# Mutating a minibinder against a Carnobacteriaceae phage protein

The target is a phage protein from Carnobacteriaceae, possibly a single domain of it.

Target sequence: MTDPIKPDHYRQGDMDLFEAWHATLPFDHYKTVMVCIAERYMKRDKDNPLQDLDKAIYTLQRLREKLEERDEQDA

Starting binder: SEYSEVLREHLSEEQLKELEAGAAKLAKEYEENGVVNLEEVTKLIANFLDSPENLAKIFMGLEEAEEEQGGKGIVDKLMQLVAEALASQ

In silico complex, binder last:
């Protein structure tokens, strides 16, 4: 994908924003945001539904990573 | 502008000044560096919105805007989405 005005920063911003939410929101709110985003990707009717499904899967994988970190800390 | 009237309806004068100052800082950083500071965006929204559903809606709205127009106007779009979320609370 080409960058007409540095879109890589906004696409990495997807990922960076997930980290910012994890760092600044209560975990229960962070979890709810991530679930809602995944749901919206799965329900979105756009030109590339497989890409949206992959985005939903990735969003949930990021949530799973944070859940694993919490379980390790709580052990 | 349209979102300014909505923001005034739902925010105190002090909150509005804070939001406007934060948005101006984000706009300046974007003009100078081509980058939006994501921690600043998160802090700005979290001060005025605590509904996870609204945060997810704003995220999806920003992603759609980026897909259609890239990074141009992203701060203005953010302010519009925040105003819409406040009006719907």
């Amino acid at each position: 994908m080409t960058d007409p005005i540095k879109p890589d920063h906004y696409r990495q911003g997807d990922m960076d924003l997930f980290e910012a939410w994890h760092a600044t929101l209560p975990f229960d709110h962070y979890k709810t945001v991530m679930v809602c985003i995944a749901e919206r990707y799965m329900k979105r009717d756009k030109d590339n539904p497989l890409q949206d499904l992959d985005k939903a899967i990735y969003t949930l994988q990021r949530l799973r990573e944070k859940l694993e970190e919490r379980d390790e800390q709580d052990a | 502008s349209e979102y300014s009237e909505v923001l005034r309806e739902h925010l105190s004068e002090e909150q509005l000044k804070e939001l406007e100052a934060g948005a101006a800082k984000l706009a300046k950083e974007y003009e100078e560096n081509g980058v939006v500071n994501l921690e600043e965006v998160t802090k700005l929204i979290a001060n005025f919105l605590d509904s996870p559903e609204n945060l997810a809606k704003i995220f999806m709205g920003l992603e759609e805007a980026e897909e259609e127009q890239g990074g141009k106007g992203i701060v203005d779009k953010l302010m519009q989405l925040v105003a819409e979320a406040l009006a719907s609370q």

All structures and binding outcomes here are computer predictions, not measurements.

## Helix 4 and the binder's loops

How does F48N/M60E compare with the parent, the best design so far and initially the starting binder? The binder's Phe48, in helix 3, has no lasting target contact, while Met60, in helix 4, packs against the target's Arg40, Tyr41 and Arg44.

The candidate ranks far worse and cannot be placed confidently on the target. Glutamate might seem suited to arginines, but methionine's nonpolar chain may matter more. Losing Phe48 could also disturb the binder's fold.

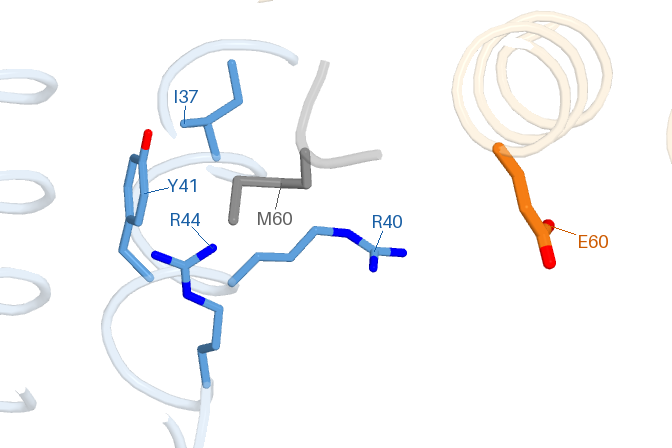
M60E is shown near the target's Ile37, Arg40, Tyr41 and Arg44, with the old side chain gray, the new one orange and target residues blue. Throughout, dashed lines are the polar contacts of just the one model drawn; the description keeps to bonds found in a majority of the models.

What follows from F59V/M60A/E66F, all in helix 4? Phe59 rests on the target's Asp14, Leu17, Phe18, Trp21, Ile37 and Tyr41, Met60 lies beside it, and Glu66 grazes the target's Arg11.

The result ranks far worse, with no reliable pose. Shrinking both neighbors probably leaves a largely hydrophobic patch uncovered, though no single mutation can be blamed.

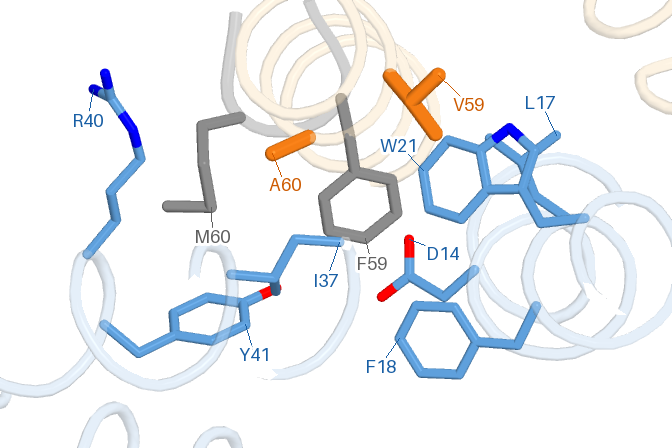
F59V and M60A appear with the target's Leu17, Phe18, Trp21, Ile37, Arg40 and Tyr41.

What about the loop mutations V36T/D50Y? The binder's Val36 packs against the target's Tyr10, and Asp50 just brushes the target's His29.

This pair ranks worse, and its placement is uncertain. Threonine resembles valine in shape but carries a hydroxyl, which may weaken the nonpolar contact. The bulky tyrosine could equally be responsible.

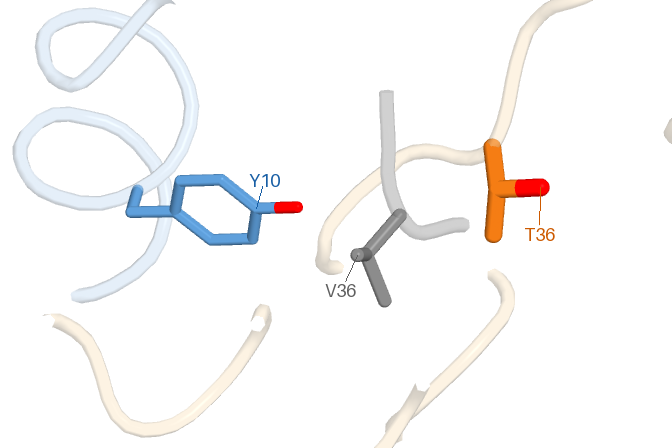
V36T is drawn beside the target's Tyr10.

Where does G34D/E66V/K72V land? The loop residue Gly34 skims the target's His9, Glu66 skims its Arg11, and Lys72 in helix 5 makes no regular contact.

It ranks about level with the parent, which is kept. None of the new side chains engages the target, and the binder's Thr42 loses contact with the target's Ala20. These peripheral positions seem to contribute little.

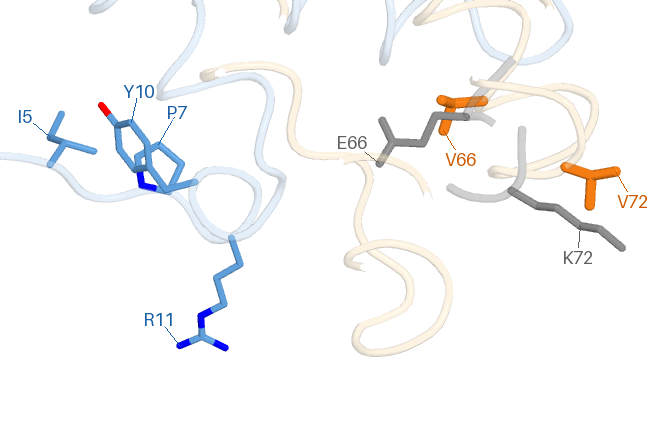
E66V and K72V are shown with the target's Ile5, Pro7, Tyr10 and Arg11.

How does V35F/V36T/E64D fare? The binder's Val35 and Val36 lean on the target's His9 and Tyr10, respectively, and Glu64 in helix 4 forms a salt bridge with the target's Arg44.

The candidate ranks worse and lacks a dependable pose. Aspartate keeps the charge but may be too short for the bridge. V36T also appeared in an earlier loss, so the loop is another suspect.

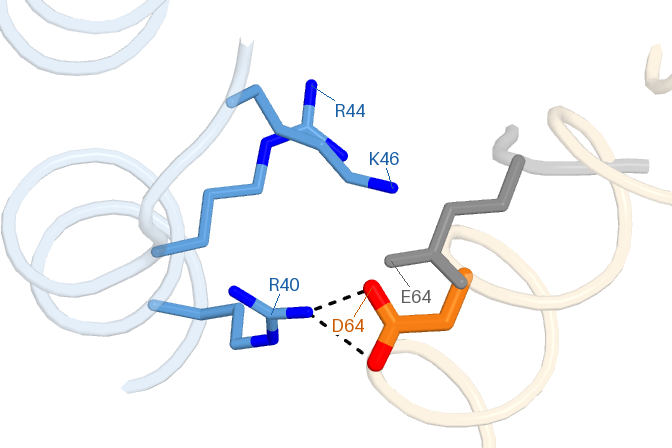
E64D appears near the target's Arg40, Arg44 and Lys46.

## Around the target's Leu17, Trp21 and Cys36

What does L38V/F59L do? Leu38, in helix 3, packs against the target's Gly13, Asp16 and Leu17, while Phe59 spans the patch around its Trp21.

The design ranks worse. The binder shifts, bringing Val38 against the target's Leu17, Ala20 and Trp21, while Leu59 holds only Trp21. Some contacts form elsewhere, but the binder's Ala56 and Lys57 leave the target's Cys36 and Arg40. Leucine probably cannot replace the broad aromatic ring.

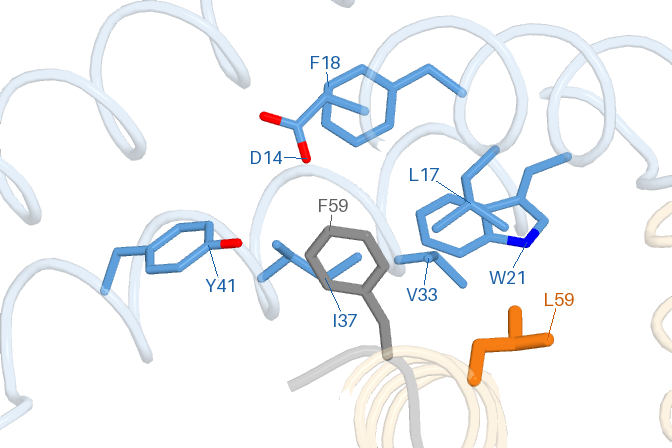
F59L is drawn with the target's Leu17, Phe18, Trp21, Val33, Ile37 and Tyr41.

And L38H/A56E/M60L? Leu38 sits by the target's Leu17, Ala56 in helix 4 touches its Cys36, and Met60 reaches its Arg40, Tyr41 and Arg44.

This combination ranks far worse, and no trustworthy complex emerges. Glutamate may be too large and charged for alanine's place, and branched leucine may fit less well than flexible methionine. Histidine's share is unknown.

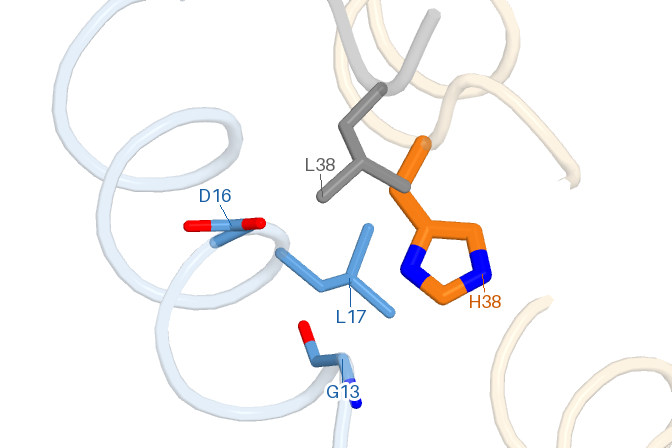
L38H is shown beside the target's Gly13, Asp16 and Leu17.

How does F59H/M60K/K72T compare? Phe59 and Met60 both pack on the target's Tyr41 and its surroundings, whereas Lys72 has no steady partner.

It ranks far worse, with the binding mode unresolved. Histidine keeps a ring and lysine a long chain, but both add polarity, and lysine would bring positive charge toward the target's arginines. Rough similarity in shape appears insufficient.

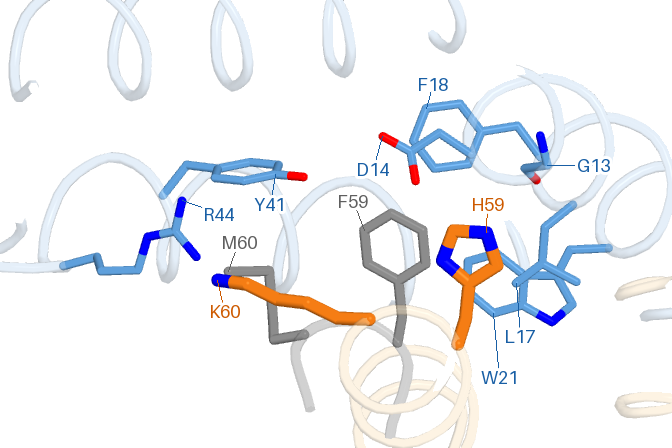
F59H and M60K appear with the target's Asp14, Leu17, Phe18, Trp21, Tyr41 and Arg44.

What comes of Y30I/G34D/A56I? Tyr30 in helix 2 makes no consistent target contact, Gly34 grazes the target's His9, and Ala56 meets its Cys36.

The candidate ranks worse and finds no convincing pose. G34D was tolerated before, which points toward the other mutations. Isoleucine may crowd the close approach to Cys36, or replacing Tyr30 may unsettle the binder itself.

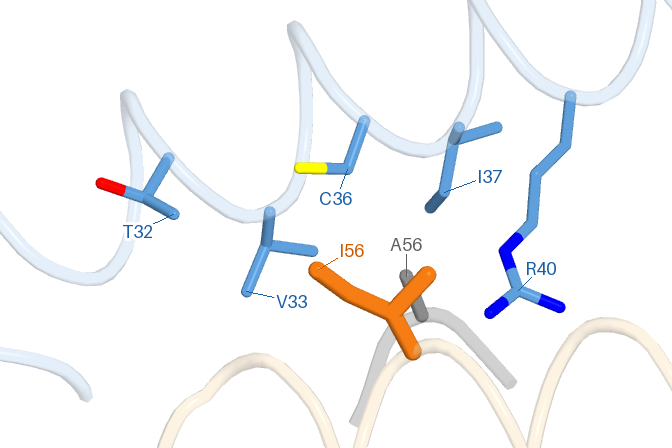
A56I is drawn among the target's Thr32, Val33, Cys36, Ile37 and Arg40.

## The rim and the face of helix 4

What is the effect of V36I/G71Q? Val36 contacts the target's Tyr10, and Gly71 in helix 5 has no regular partner.

The ranking is essentially unchanged, so the parent stays. Ile36 loses the contact, but Gln71 now packs against the target's His9 and Tyr10. The binder's Thr42 and Glu53 also pick up the target's Leu25 and Cys36. Extra contacts around the rim need not improve a design.

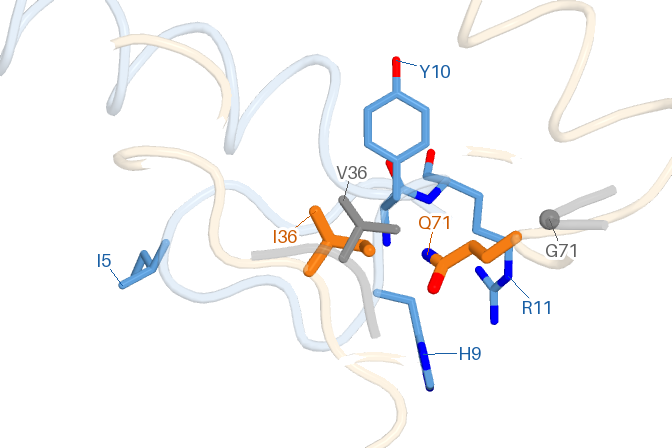
G71Q and V36I are shown with the target's Ile5, His9, Tyr10 and Arg11.

Where does L55R/A56H/E66I rank? In helix 4, Leu55 packs against the target's Leu25 and Val33, Ala56 touches its Cys36, and Glu66 only brushes its Arg11.

It ranks far worse, without a credible docked structure. Other substitution at position 66 was tolerated, so the likelier problems are a bulky charged arginine against nonpolar residues and a ring in alanine's small space.

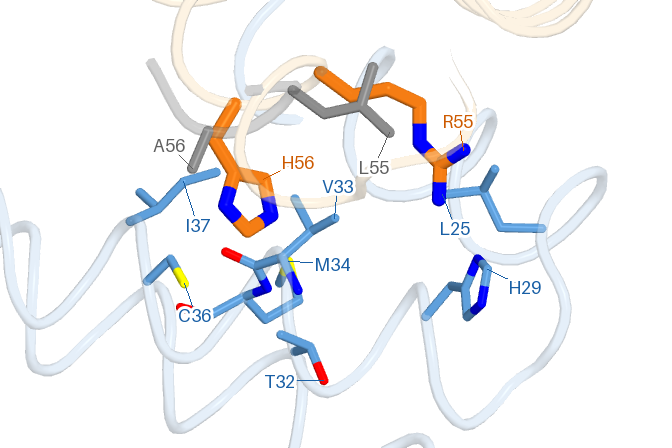
A56H and L55R appear near the target's Leu25, His29, Thr32, Val33 and Cys36.

What happens with E13P/V75P/V82I? The binder's Glu13 lies in helix 2, and Val75 and Val82 in helix 5, all without stable target contacts.

The candidate ranks about the same and is not carried forward. The new residues also stay off the target. Proline often disrupts helices, so this tolerance should not be assumed elsewhere.

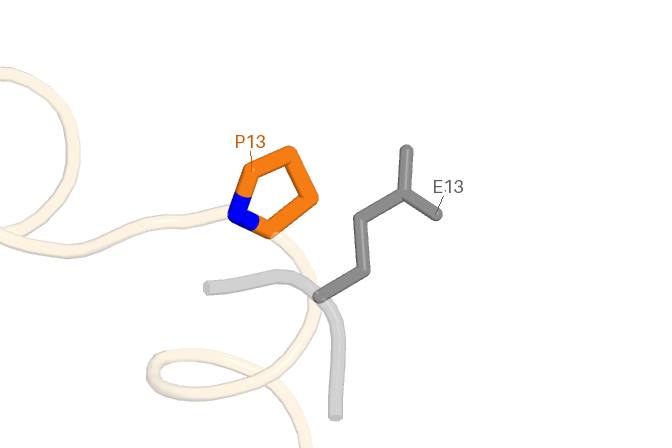
E13P is shown with no target residue close enough to draw.

How about Y30F/M60D? Tyr30 lies outside the interface, and Met60 packs against the target's Arg40, Tyr41 and Arg44.

This one ranks worse, and its pose is doubtful. Y30F removes only a hydroxyl, making aspartate the likelier cause. Every candidate replacing Met60 has lost ground, always with other mutations present, which suggests that a long, flexible, nonpolar chain suits this site.

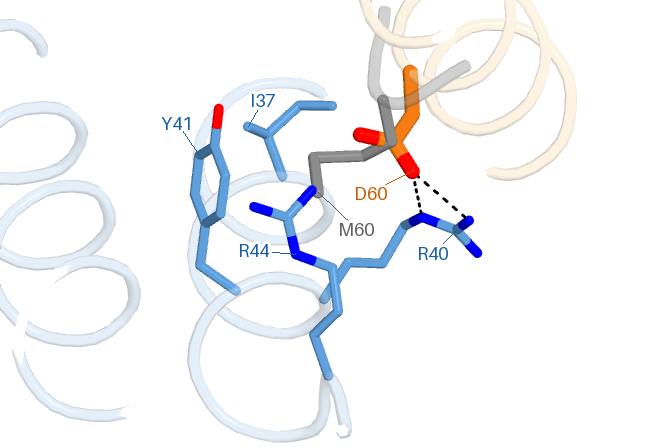
M60D is drawn with the target's Ile37, Arg40, Tyr41 and Arg44.

## Where helices 3 and 4 meet the target

What does L38K/E66Q/Q69G bring? Leu38 contacts the target's Gly13, Asp16 and Leu17. In helix 4, Glu66 grazes the target's Arg11 and Gln69 has no steady contact.

The candidate ranks better and becomes the parent, carrying all three mutations forward. Lys38 packs against the target's Asp16, while Gln66 and Gly69 stay clear. A positive charge plausibly suits this acidic loop, although no salt bridge appears here and lysine's contribution is not isolated.

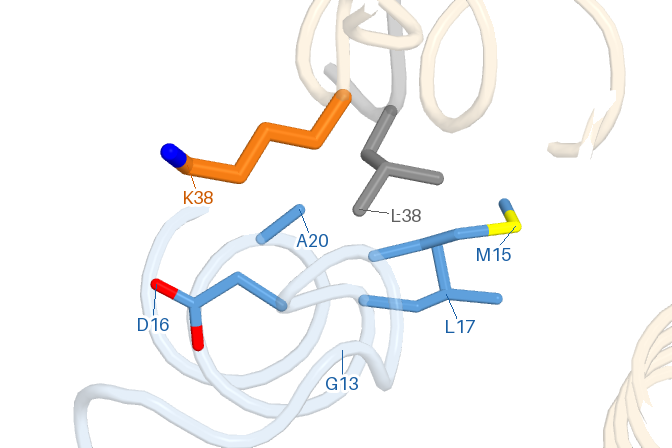
L38K is shown beside the target's Gly13, Met15, Asp16, Leu17 and Ala20.

How does P52L/K57E compare with this parent? Pro52, at the start of helix 4, rests on the target's Thr32 and Val33, and Lys57 packs against its Arg40.

The pair ranks far worse and has no well-defined pose. Charge alone would favor glutamate near arginine, so it does not explain the result. Proline's compact ring may position the helix, or lysine's long chain may supply useful packing.

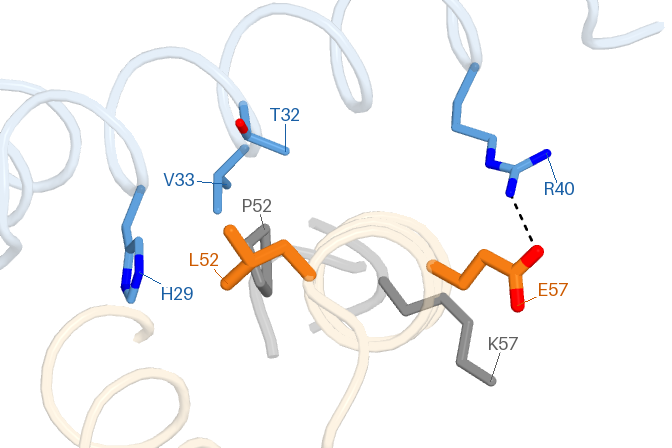
P52L and K57E appear with the target's His29, Thr32, Val33 and Arg40.

What of A56S/L62V/E64Q, all in helix 4? Ala56 touches the target's Cys36, Leu62 has no lasting contact, and Glu64 pairs with the target's Arg44.

Modest as they look, these mutations rank far worse and leave the placement uncertain. Glutamine cannot form the salt bridge, serine adds polarity at a close contact, and valine favors helices less than leucine. Any of these could contribute.

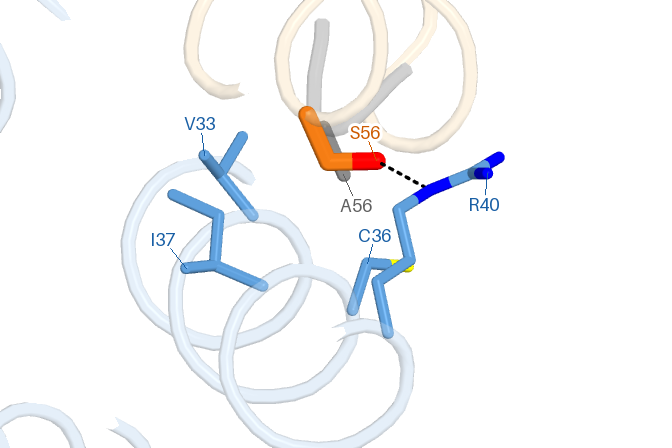
A56S is drawn near the target's Val33, Cys36, Ile37 and Arg40.

How does L55Q/E63L fare? The binder's Leu55 packs against the target's Leu25 and Val33. Glu63, also in helix 4, packs on and hydrogen-bonds to the target's Tyr41 and forms a salt bridge with the target's Lys55.

The candidate ranks far better and is the new parent. The pose shifts, and Leu63 settles against the target's Leu17, Phe18, Trp21, Ile37 and Tyr41, taking over Phe18, Ile37 and Tyr41 from the binder's Phe59. Gln55 only brushes the target's Leu25, His29 and Val33. In helix 3, Lys38 gains a hydrogen bond to the backbone of the target's Met15, and Glu39 packs against its Met15 and Ala20. Filling the hydrophobic patch with leucine probably outweighs glutamate's polar bonds, though Gln55 may share the credit.

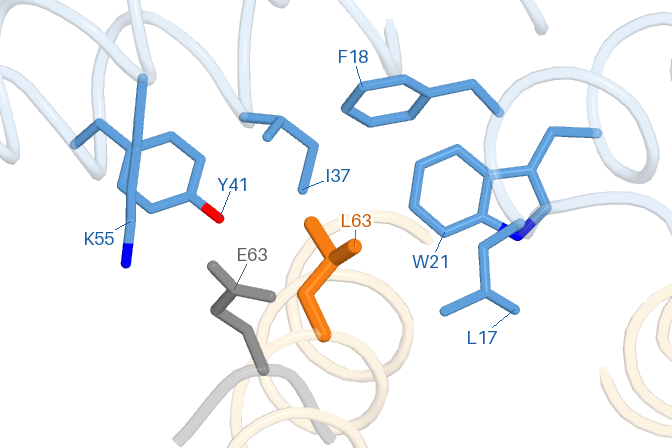
E63L is shown with the target's Leu17, Phe18, Trp21, Ile37, Tyr41 and Lys55.

What happens when those positions change again, in Q55E/L63M? Gln55 lightly touches the target around His29, and Leu63 fills the patch around its Phe18.

The result ranks far worse. Glu55 gains a hydrogen bond to the target's His29, but Met63 misses its Phe18 and Ile37, touching Tyr10, Leu17, Trp21 and Tyr41. The binder's Lys38 loses its backbone bond, and Phe59 and Leu62 leave the target's Leu25 and Leu17. Leucine's branched shape may fit better, though the added charge could also hurt.

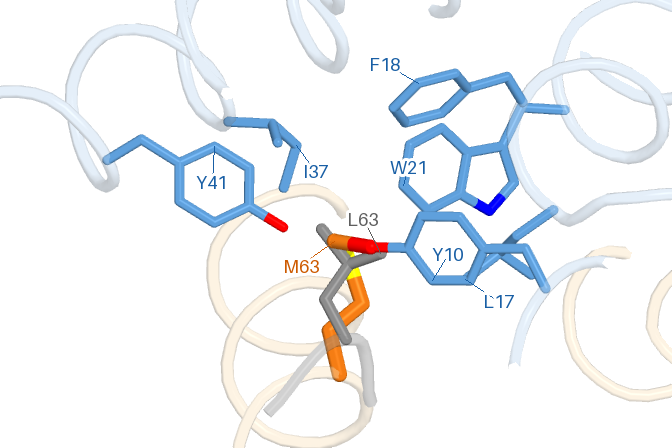
L63M appears among the target's Tyr10, Leu17, Phe18, Trp21, Ile37 and Tyr41.

Where does K38R/F59L stand? In the parent, Lys38 forms a salt bridge with the target's Asp14, bonds to its Met15 backbone and packs on Asp16 and Leu17. Phe59 covers the target's Trp21, Leu25 and Val33.

It ranks far worse. Arg38 keeps the target's Leu17 and makes a backbone hydrogen bond with its Gln12, but loses lysine's other contacts. Leu59 misses the target's Leu25, and Leu63 loses its Phe18. New polar contacts elsewhere, including the binder's Glu64 with the target's Arg40, do not compensate. Both mutations seem to loosen a specific fit.

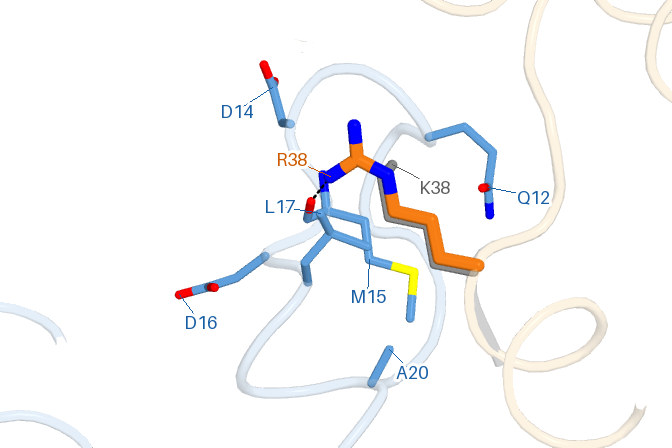
K38R is drawn beside the target's Gln12, Asp14, Met15, Asp16 and Leu17.

## What the target asks of a binder

The best design carries L38K/L55Q/E63L/E66Q/Q69G. It ranks far better than the start, and its interface is confidently predicted.

Final binder: SEYSEVLREHLSEEQLKELEAGAAKLAKEYEENGVVNKEEVTKLIANFLDSPENQAKIFMGLLEAQEEGGGKGIVDKLMQLVAEALASQ

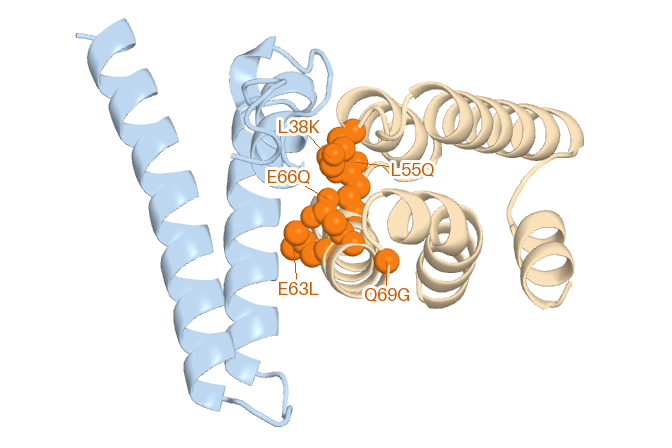
The final complex shows the target in pale blue, the binder in pale orange and side chains that differ from the start as orange spheres.

The predictions favor a nonpolar center on helix 4: branched Leu63 in the target's patch around Phe18, aromatic Phe59 over its Trp21, Leu25 and Val33, and flexible Met60 along its Ile37, Arg40, Tyr41 and Arg44. Compact Pro52 and Ala56 suit the close approach to the target's Thr32 and Cys36, and neutral Gln55 is accommodated alongside.

Around that center, they favor Lys38 at the target's acidic Asp14 loop, with Glu64 and Glu67 pairing with the target's Arg44 and Lys55.

They disfavor shrinking or adding polarity to binder positions 59 and 60, enlarging position 56, and assuming that similar residues are interchangeable at 38, 63 or 64. Because the mutations came in groups, these preferences remain inferences, but well-fitted central packing appears to matter more than added contacts at the rim.